# Mutating a minibinder against FlgN

The target is the FlgN protein from *Thermodesulfitimonas autotrophica*.

Target sequence: MERCTRLIGLLEEESAVLKEIITVAEEEIEAFVNGDHARILKAAARQEELSGLLVNLEKERQVLQQQLEEELHLPKNCRLSDLPGALPVEFRGPLAELSQRLQKYASVLLLFQARLYFLIERALTVEETVARLLSRARLKNDYAVAPREVGLVNQSV

Starting binder: MKRLKKRLAKLFKIVMDILESVDPDDILDVLREIVEDFKANGPDASELEEALDSGDIEAALEYLKEYFEKKAES

Modelled complex:
Amino acid sequence: MERCTRLIGLLEEESAVLKEIITVAEEEIEAFVNGDHARILKAAARQEELSGLLVNLEKERQVLQQQLEEELHLPKNCRLSDLPGALPVEFRGPLAELSQRLQKYASVLLLFQARLYFLIERALTVEETVARLLSRARLKNDYAVAPREVGLVNQSV
Amino acid sequence: MKRLKKRLAKLFKIVMDILESVDPDDILDVLREIVEDFKANGPDASELEEALDSGDIEAALEYLKEYFEKKAES
């Protein structure tokens, strides 16, 4: 009974942290679209803080669920969707709803993480291309600025 | 930007752990969107798409886990 209540509380905390990470991921994606580097870094730092919270909550949930599985003589590492049938009736609905919520938030976050990876890779490619173009423009500009240097003025290298 | 990729890899691991603890059967639409993102951004999506076409959601999730772990090392 007490363990069931604590498990539900941990799952509610995990779902709340996941929802906040999704919000931060949306903010980071928007910052990439707008080229706002300061906001990208701020969102990334906030996501790292939230990930730390999530790691700790997940460790606590796993320990508590293992204790509950032992108490109820259940197989170890049951899925959350498989637990409700073994619990008192009042916990079955809340646990099933939280399991679906976690699946939903984790799935959405998986998509946003994939999109963030591609945005980061594109930004790195653009930075490399711009650096190469600026190096070439600098070489041509040096020739243009010094037209009196013999014979070299009229050639780009 | 390398630091940005590293922190995403840590989050992928946690997200995958959570997905393994719940029933993943309802995420096909999300995985199909990821396939479209792969195609739009250049990576070969054929292994991921084959897993989804056969209904093997766990194989698709394992492929994504391995893919992004490898990217974090680059």

Every structure and binding outcome here is a computer prediction, with nothing measured in the lab.

## Step 1: p.Glu58Trp/p.Tyr67Met

In the binder's fourth helix, Glu58 forms a salt bridge with target Arg79, and Tyr67 grazes target Phe118. With both mutated, the binder is predicted to bind about as strongly as the starting design, which remains the parent sequence.

Trp58 gives up the salt bridge, while Met67 settles against target Tyr117. The changes may cancel, or neither may matter much.

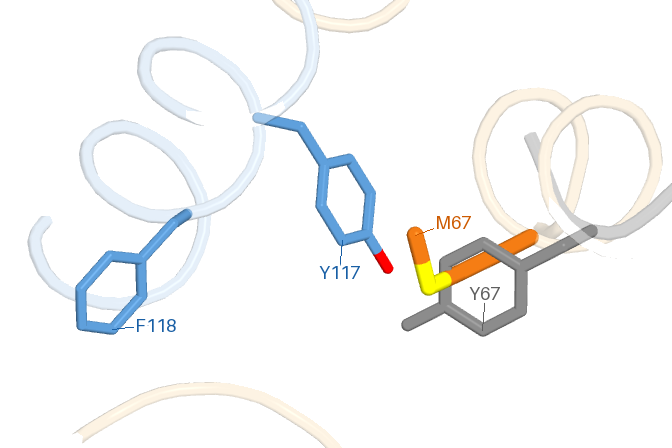
p.Tyr67Met beside target Tyr117 and Phe118, with the old side chain in gray, the new one in orange and target residues in blue. Dashes in these pictures mark polar contacts in a single prediction; some don't hold up in repeat predictions, and the text doesn't count them.

## Step 2: p.Leu8Glu/p.Leu11Met

In the first helix, Leu8 touches target Leu116 and Tyr117, and Leu11 meets target Ile21, Gln47, Leu109 and Gln113. This variant may well bind as tightly as the parent sequence, by prediction, and is not kept.

Glu8 hydrogen-bonds to target Gln47 but sits near the like charge of target Glu28, possibly an even trade. Met11 preserves most of leucine's contacts.

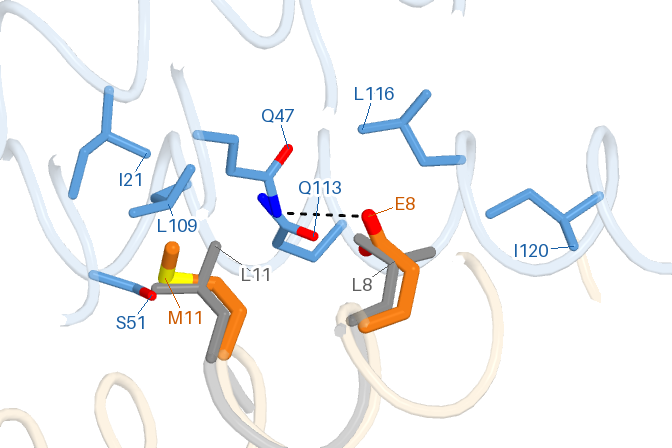
p.Leu8Glu/p.Leu11Met among target Ile21, Gln47, Gln113 and Leu116.

## Step 3: p.Val22Phe/p.Asp37Glu

Val22, in the loop after the first helix, touches only target Gln103. Asp37, in the second helix, pairs with target Arg115. When you put both mutations into the binder, predicted affinity rises, and this becomes the parent sequence.

Phe22 reaches target Leu80, Ser99, Leu102 and Gln103, apparently filling a partly hydrophobic pocket that valine is too small for. Glu37, one carbon longer than aspartate, keeps the salt bridge and also lies against target Arg115 and Phe118. Either mutation could supply the gain.

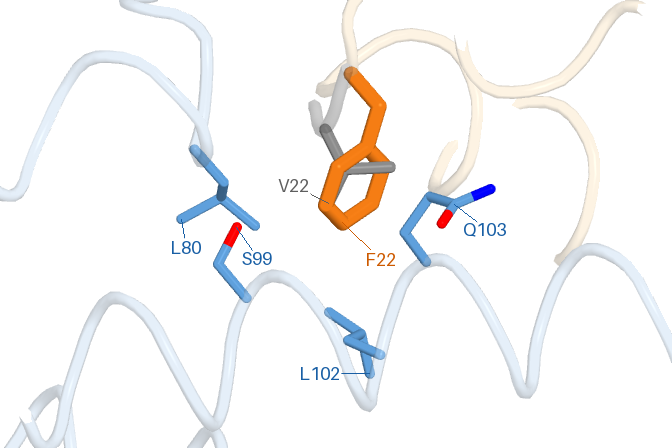
p.Val22Phe with target Leu80, Ser99, Leu102 and Gln103.

## Step 4: p.Leu4Arg/p.Leu8Asn

Early in the first helix, Leu4 rests on target Ile120, and Leu8 on target Gln113, Leu116 and Tyr117. Modelled with both mutations, the binder binds more strongly than the parent sequence and takes its place.

Arg4 still touches target Ile120 and adds a salt bridge to Glu121. Asn8 hydrogen-bonds to target Gln113 and stays against Tyr117. This patch seems to reward polar groups with matching partners, though the two contributions cannot be separated.

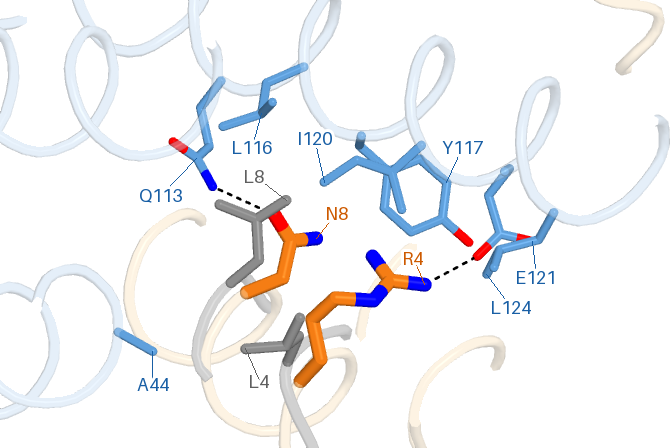
p.Leu4Arg/p.Leu8Asn with target Gln113, Tyr117, Ile120 and Glu121.

## Step 5: p.Met16Ile/p.Ile18Trp

Further along that helix, Met16 touches target Leu110, and Ile18 sits against target Leu54, Glu58 and Leu102. This variant is expected to bind far less tightly than the parent sequence.

Ile16 keeps its contact, while Trp18 exchanges target Leu102 for Glu14. The indole may be too bulky here, and β-branched isoleucine may suit the helix less well than methionine.

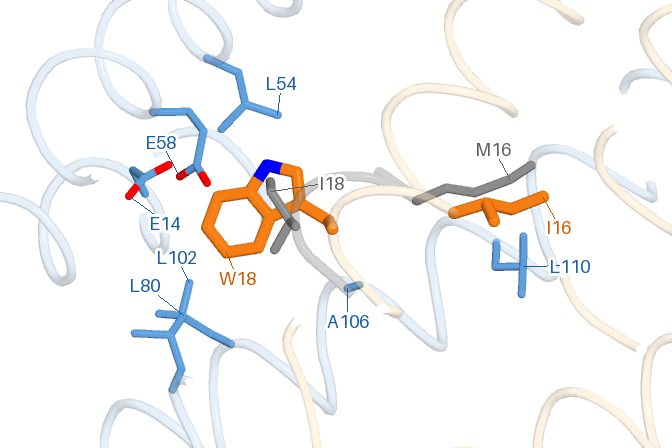
p.Met16Ile/p.Ile18Trp with target Glu14, Leu54, Leu102 and Leu110.

## Step 6: p.Ser21Gln/p.Phe38Ile

Ser21 ends the first helix, hydrogen-bonding to target Arg61 and, backbone to backbone, to Leu80. Phe38, in the second helix, leans on target Phe118. When you introduce the pair, predicted affinity falls sharply.

Gln21 gains backbone bonds to target Ser81 but loses the hydrogen bond to Arg61. Ile38 still touches target Phe118. The lost bond, the lost aromatic ring or both could be responsible.

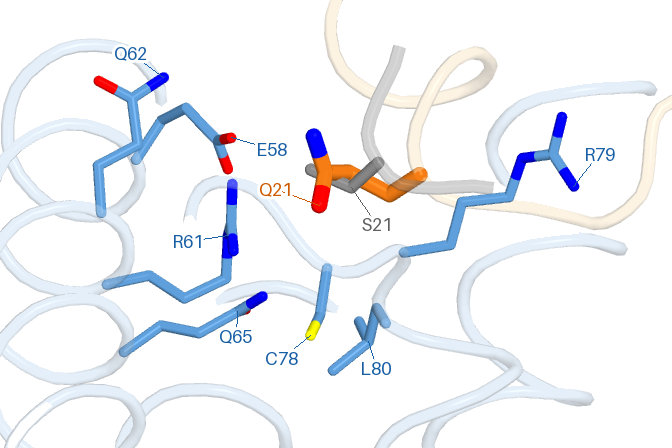
p.Ser21Gln near target Arg61, Arg79 and Leu80.

## Step 7: p.Phe12Ile/p.Lys71Arg

Phe12, midway along the first helix, covers target Leu110, Gln113 and Ala114. Lys71, in the fourth, touches target Tyr117. The mutated binder is computed to bind about as strongly as the parent sequence, which stays.

Ile12 reaches only target Gln113, and Arg71 does much what lysine does, so the ring at position 12 looks dispensable. The salt bridges from binder Arg4 and Arg7 to target Glu121 and Glu28 also vanish, suggesting that neither is essential.

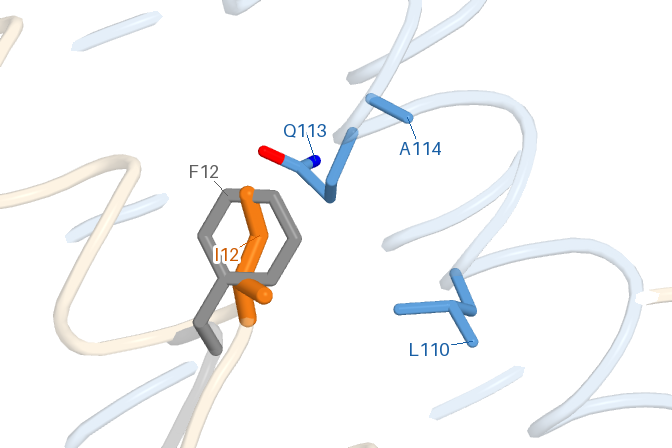
p.Phe12Ile with target Leu110, Gln113 and Ala114.

## Step 8: p.Arg7Glu/p.Arg32Glu

Arg7, in the first helix, pairs with target Glu28 and lies along Ala44, Gln47 and Glu48. Binder Arg32, in the second, has no lasting target contact. The prediction is that this variant binds less tightly than the parent sequence.

Glu7 puts a negative charge beside target Glu48, making repulsion a likely cause. Glu32 stays off the interface, though it could act indirectly.

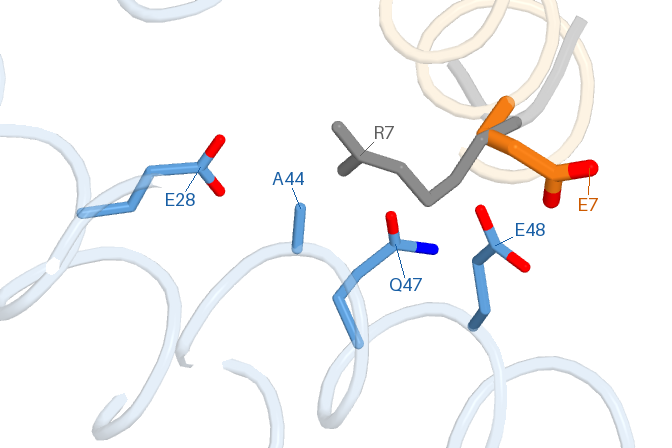
p.Arg7Glu with target Glu28, Ala44, Gln47 and Glu48.

## Step 9: p.Glu33Ile/p.Lys71Tyr

Glu33, in the second helix, touches target Leu111 and forms a salt bridge with Arg115. Binder Lys71 rests on target Tyr117. When you make both mutations, modelled affinity drops steeply.

Ile33 retains target Leu111 but cannot pair with Arg115, while Tyr71 adds contact with target Glu121. The missing salt bridge is a plausible cause, although the tyrosine may contribute.

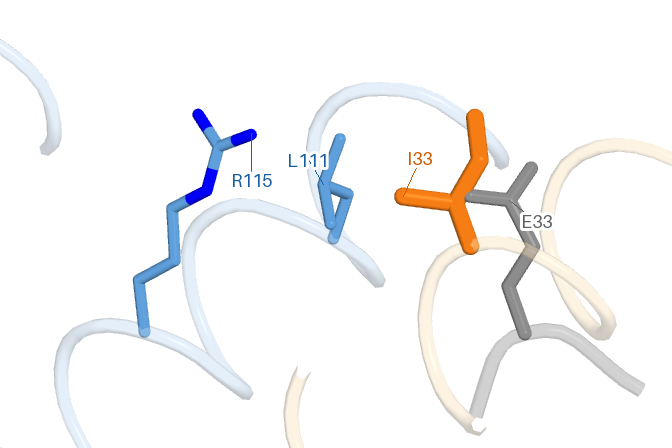
p.Glu33Ile with target Leu111 and Arg115.

## Step 10: p.Leu19Glu/p.Phe22Lys

Leu19, late in the first helix, sits on target Ala106 and Leu110, and Phe22 occupies the pocket by target Leu80 and Leu102. This binder is predicted to bind far more weakly than the parent sequence.

It cannot be placed reliably on the target, so there are no new contacts to read. Burying two charges on largely nonpolar surface probably costs too much, because both must shed their water.

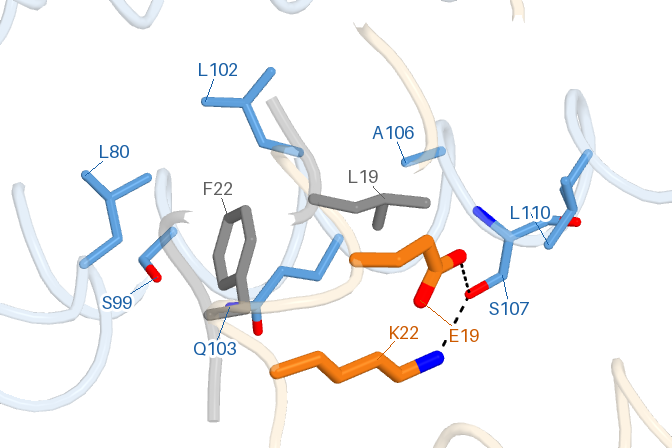
p.Leu19Glu/p.Phe22Lys with target Leu80, Leu102, Ala106 and Leu110.

## Step 11: p.Leu31Met/p.Glu37Ser

In the second helix, Leu31 only brushes target Leu110, while Glu37 pairs with target Arg115 and touches Phe118. The variant is expected to hold the target less tightly than the parent sequence does.

Met31 remains marginal, and Ser37 hardly reaches target Ala114 and Arg115. Serine is short and uncharged, so the lost packing and salt bridge likely explain the decline.

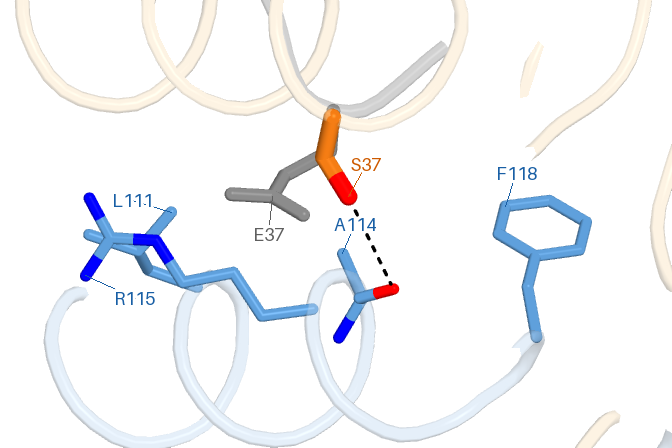
p.Glu37Ser with target Ala114, Arg115 and Phe118.

## Step 12: p.Phe38Gln/p.Phe68Met

Phe38 meets target Phe118, and Phe68, in the fourth helix, meets target Tyr117. When you replace both rings, predicted affinity falls a long way.

Gln38 and Met68 touch the same partners, so those contacts do not explain the result. The rings may fit this aromatic patch better, or help hold the binder's own helices together.

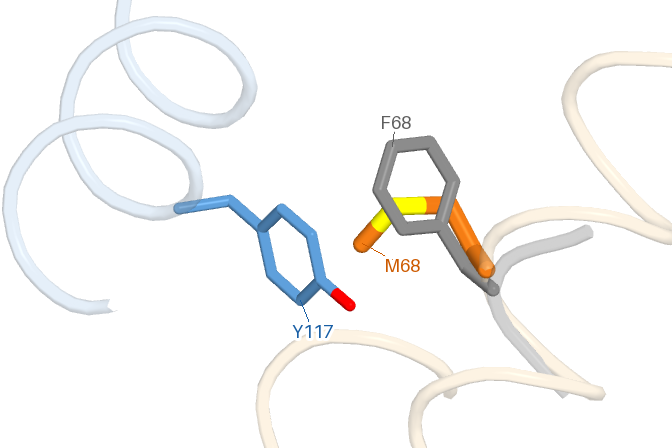
p.Phe68Met beside target Tyr117.

## Step 13: p.Phe12Ile/p.Ile14Leu

Phe12 lies on target Leu110, Gln113 and Ala114, while Ile14, on the same binder helix, faces target Leu54, Val55 and Glu58. This binder is modelled to bind about as strongly as the parent sequence and is not carried forward.

Ile12 again keeps only target Gln113, and Leu14 holds on to target Leu54 and Val55. Medium-sized aliphatic side chains appear sufficient at both positions.

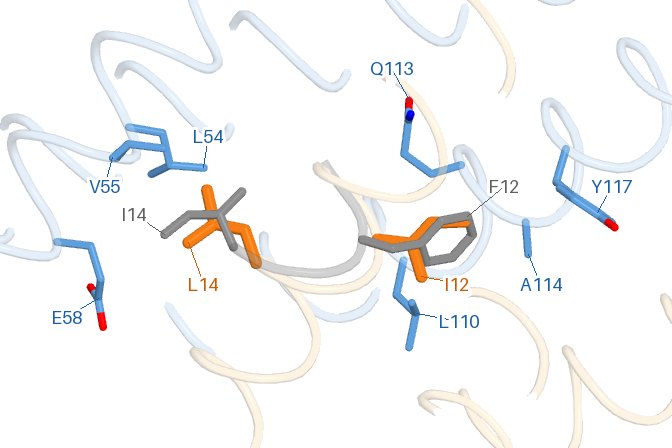
p.Phe12Ile/p.Ile14Leu with target Leu54, Val55, Leu110 and Gln113.

## Step 14: p.Val15Ile/p.Phe22Met

Val15, in the first helix, nestles against target Ala106, Leu109 and Leu110. Phe22 spans target Leu80, Ser99, Leu102 and Gln103. Taken as a pair, the mutations are predicted to loosen binding relative to the parent sequence.

Ile15 adds target Gln113, but Met22 loses target Leu80 and Ser99. A flexible chain may fill the pocket less well than a ring, though crowding at position 15 is also possible.

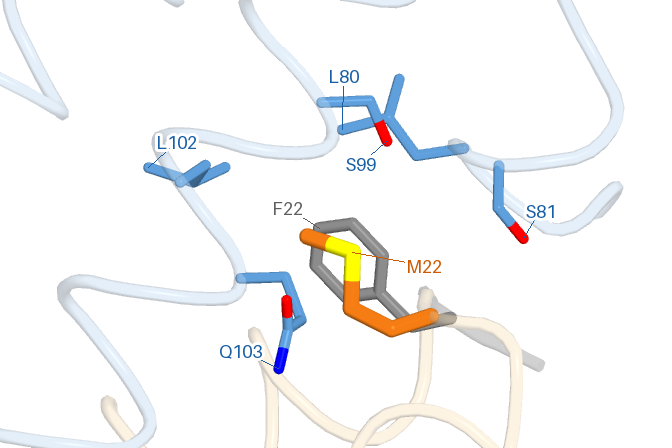
p.Phe22Met with target Leu80, Ser99, Leu102 and Gln103.

## Step 15: p.Phe22Tyr/p.Glu33Tyr

Phe22 reaches target Leu102 in its pocket, and Glu33 pairs with target Arg115. When you put tyrosine at both positions, computed affinity falls far below that of the parent sequence.

Tyr22 hydrogen-bonds to the backbone of target Ser99 but loses Leu102. Tyr33 keeps only target Leu111. As in step 9, a large loss accompanies removal of Glu33, which points to its salt bridge without isolating it.

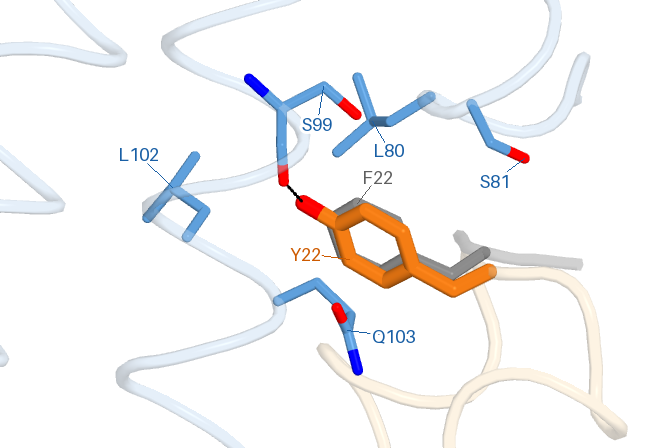
p.Phe22Tyr with target Leu80, Ser99, Leu102 and Gln103.

## Step 16: p.Phe22Glu/p.Asp23Tyr

Phe22 contacts target Leu80 and Leu102, while its neighbour Asp23 skims target Arg79 and Ser81. With both mutated, the binder is predicted to bind more weakly than the parent sequence.

Glu22 hydrogen-bonds to target Ser81 but leaves both leucines, and Tyr23 scarcely meets target Gln103. The new bond probably fails to repay the lost hydrophobic packing.

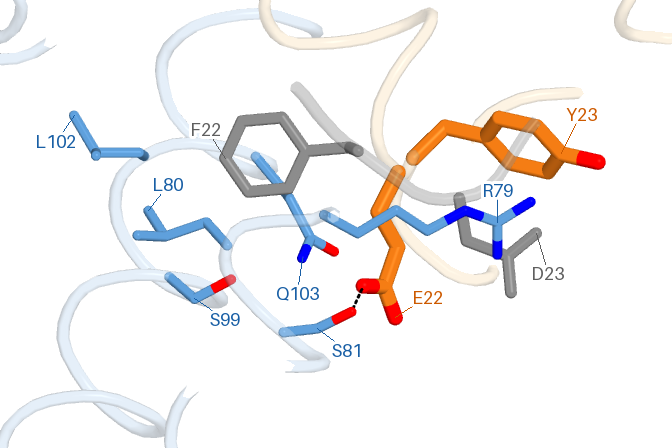
p.Phe22Glu/p.Asp23Tyr with target Leu80, Ser81, Leu102 and Gln103.

## Step 17: p.Ser21Asn/p.Phe68Leu

Ser21 hydrogen-bonds to target Arg61 and the Leu80 backbone, and Phe68 rests on target Tyr117. This variant is expected to bind much less tightly than the parent sequence.

Asn21 preserves those bonds and adds one to target Glu58, whereas Leu68 has no steady hold on the target. That casts suspicion on the lost ring, although position 21 may also need a small residue.

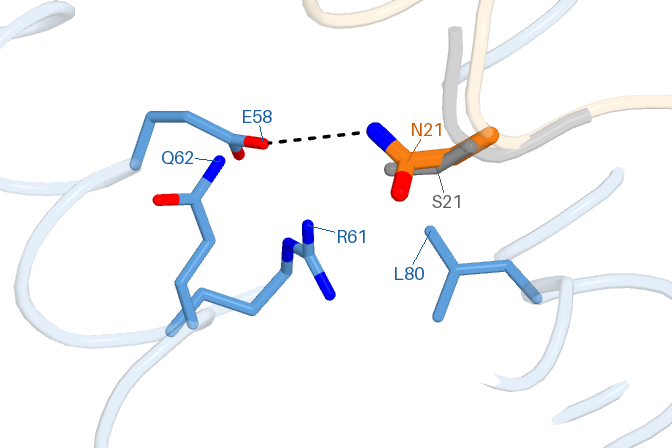
p.Ser21Asn with target Glu58, Arg61 and Leu80.

## Step 18: p.Phe12Tyr/p.Ile14Phe

Phe12 contacts target Leu110, Gln113 and Ala114, and Ile14 contacts target Leu54, Val55 and Glu58. When you enlarge both, predicted affinity drops far below that of the parent sequence.

Tyr12 trades target Leu110 for Tyr117 and hydrogen-bonds to the backbone of Gln113 and Ala114. Phe14 keeps the same partners. Since aliphatic residues are tolerated at both sites, the added bulk may stop the helix from seating properly.

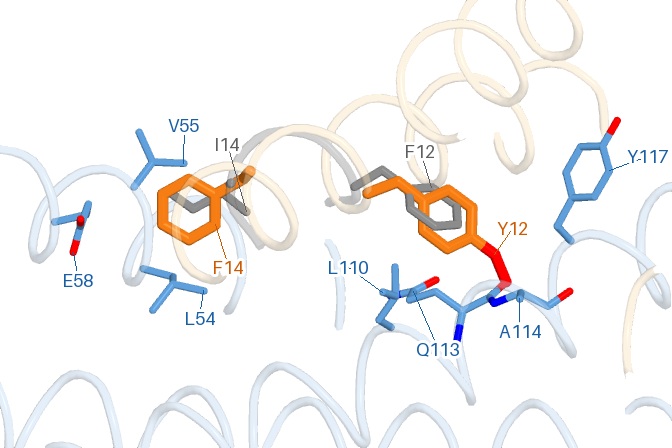
p.Phe12Tyr/p.Ile14Phe with target Leu54, Val55, Gln113 and Ala114.

## The final design: p.Leu4Arg/p.Leu8Asn/p.Val22Phe/p.Asp37Glu

The best design carries the mutations from steps 3 and 4. It is predicted to bind far more strongly than the starting binder, and its interface is modelled with confidence.

Final binder: MKRRKKRNAKLFKIVMDILESFDPDDILDVLREIVEEFKANGPDASELEEALDSGDIEAALEYLKEYFEKKAES

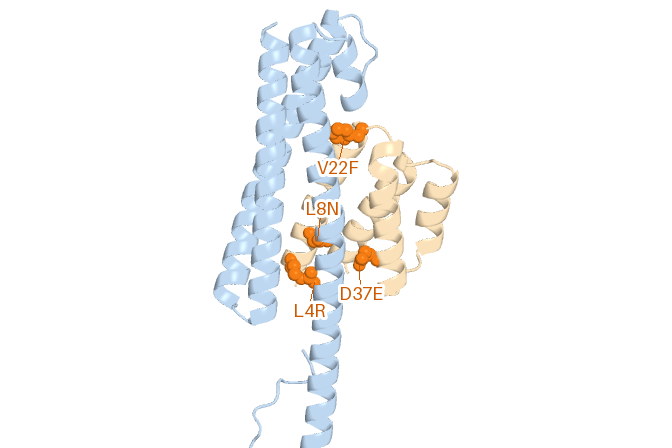
The final complex, with the target in pale blue, the binder in pale orange and the mutated side chains as orange spheres.

## What FlgN wants from a binder

Because the mutations come in pairs, preferences at single positions are inferences. The predictions favor a hydrophobic face on the binder's first helix, with positions 11, 12, 14, 15, 18 and 19 covering the target around Ile21, Leu54, Ala106 and Leu110. Near the start of that helix they favor polar partners: Arg4 by target Glu121, Asn8 by target Gln113, and Arg7 by target Glu28 and Glu48.

At the other end, the preferred binder residues are a small Ser21 for target Arg61 and Phe22 for the pocket at target Leu80 and Leu102. Glutamates at binder positions 33 and 37 suit target Arg115, and phenylalanines at 38 and 68 suit target Phe118 and Tyr117.

The predictions argue against charge at binder positions 19 and 22, an acid at 7, large rings at 14 and 18, and removing those two glutamates or two phenylalanines. An extra hydrogen bond is no guarantee of improvement: several variants gain one, give up hydrophobic packing, and are predicted to bind more weakly.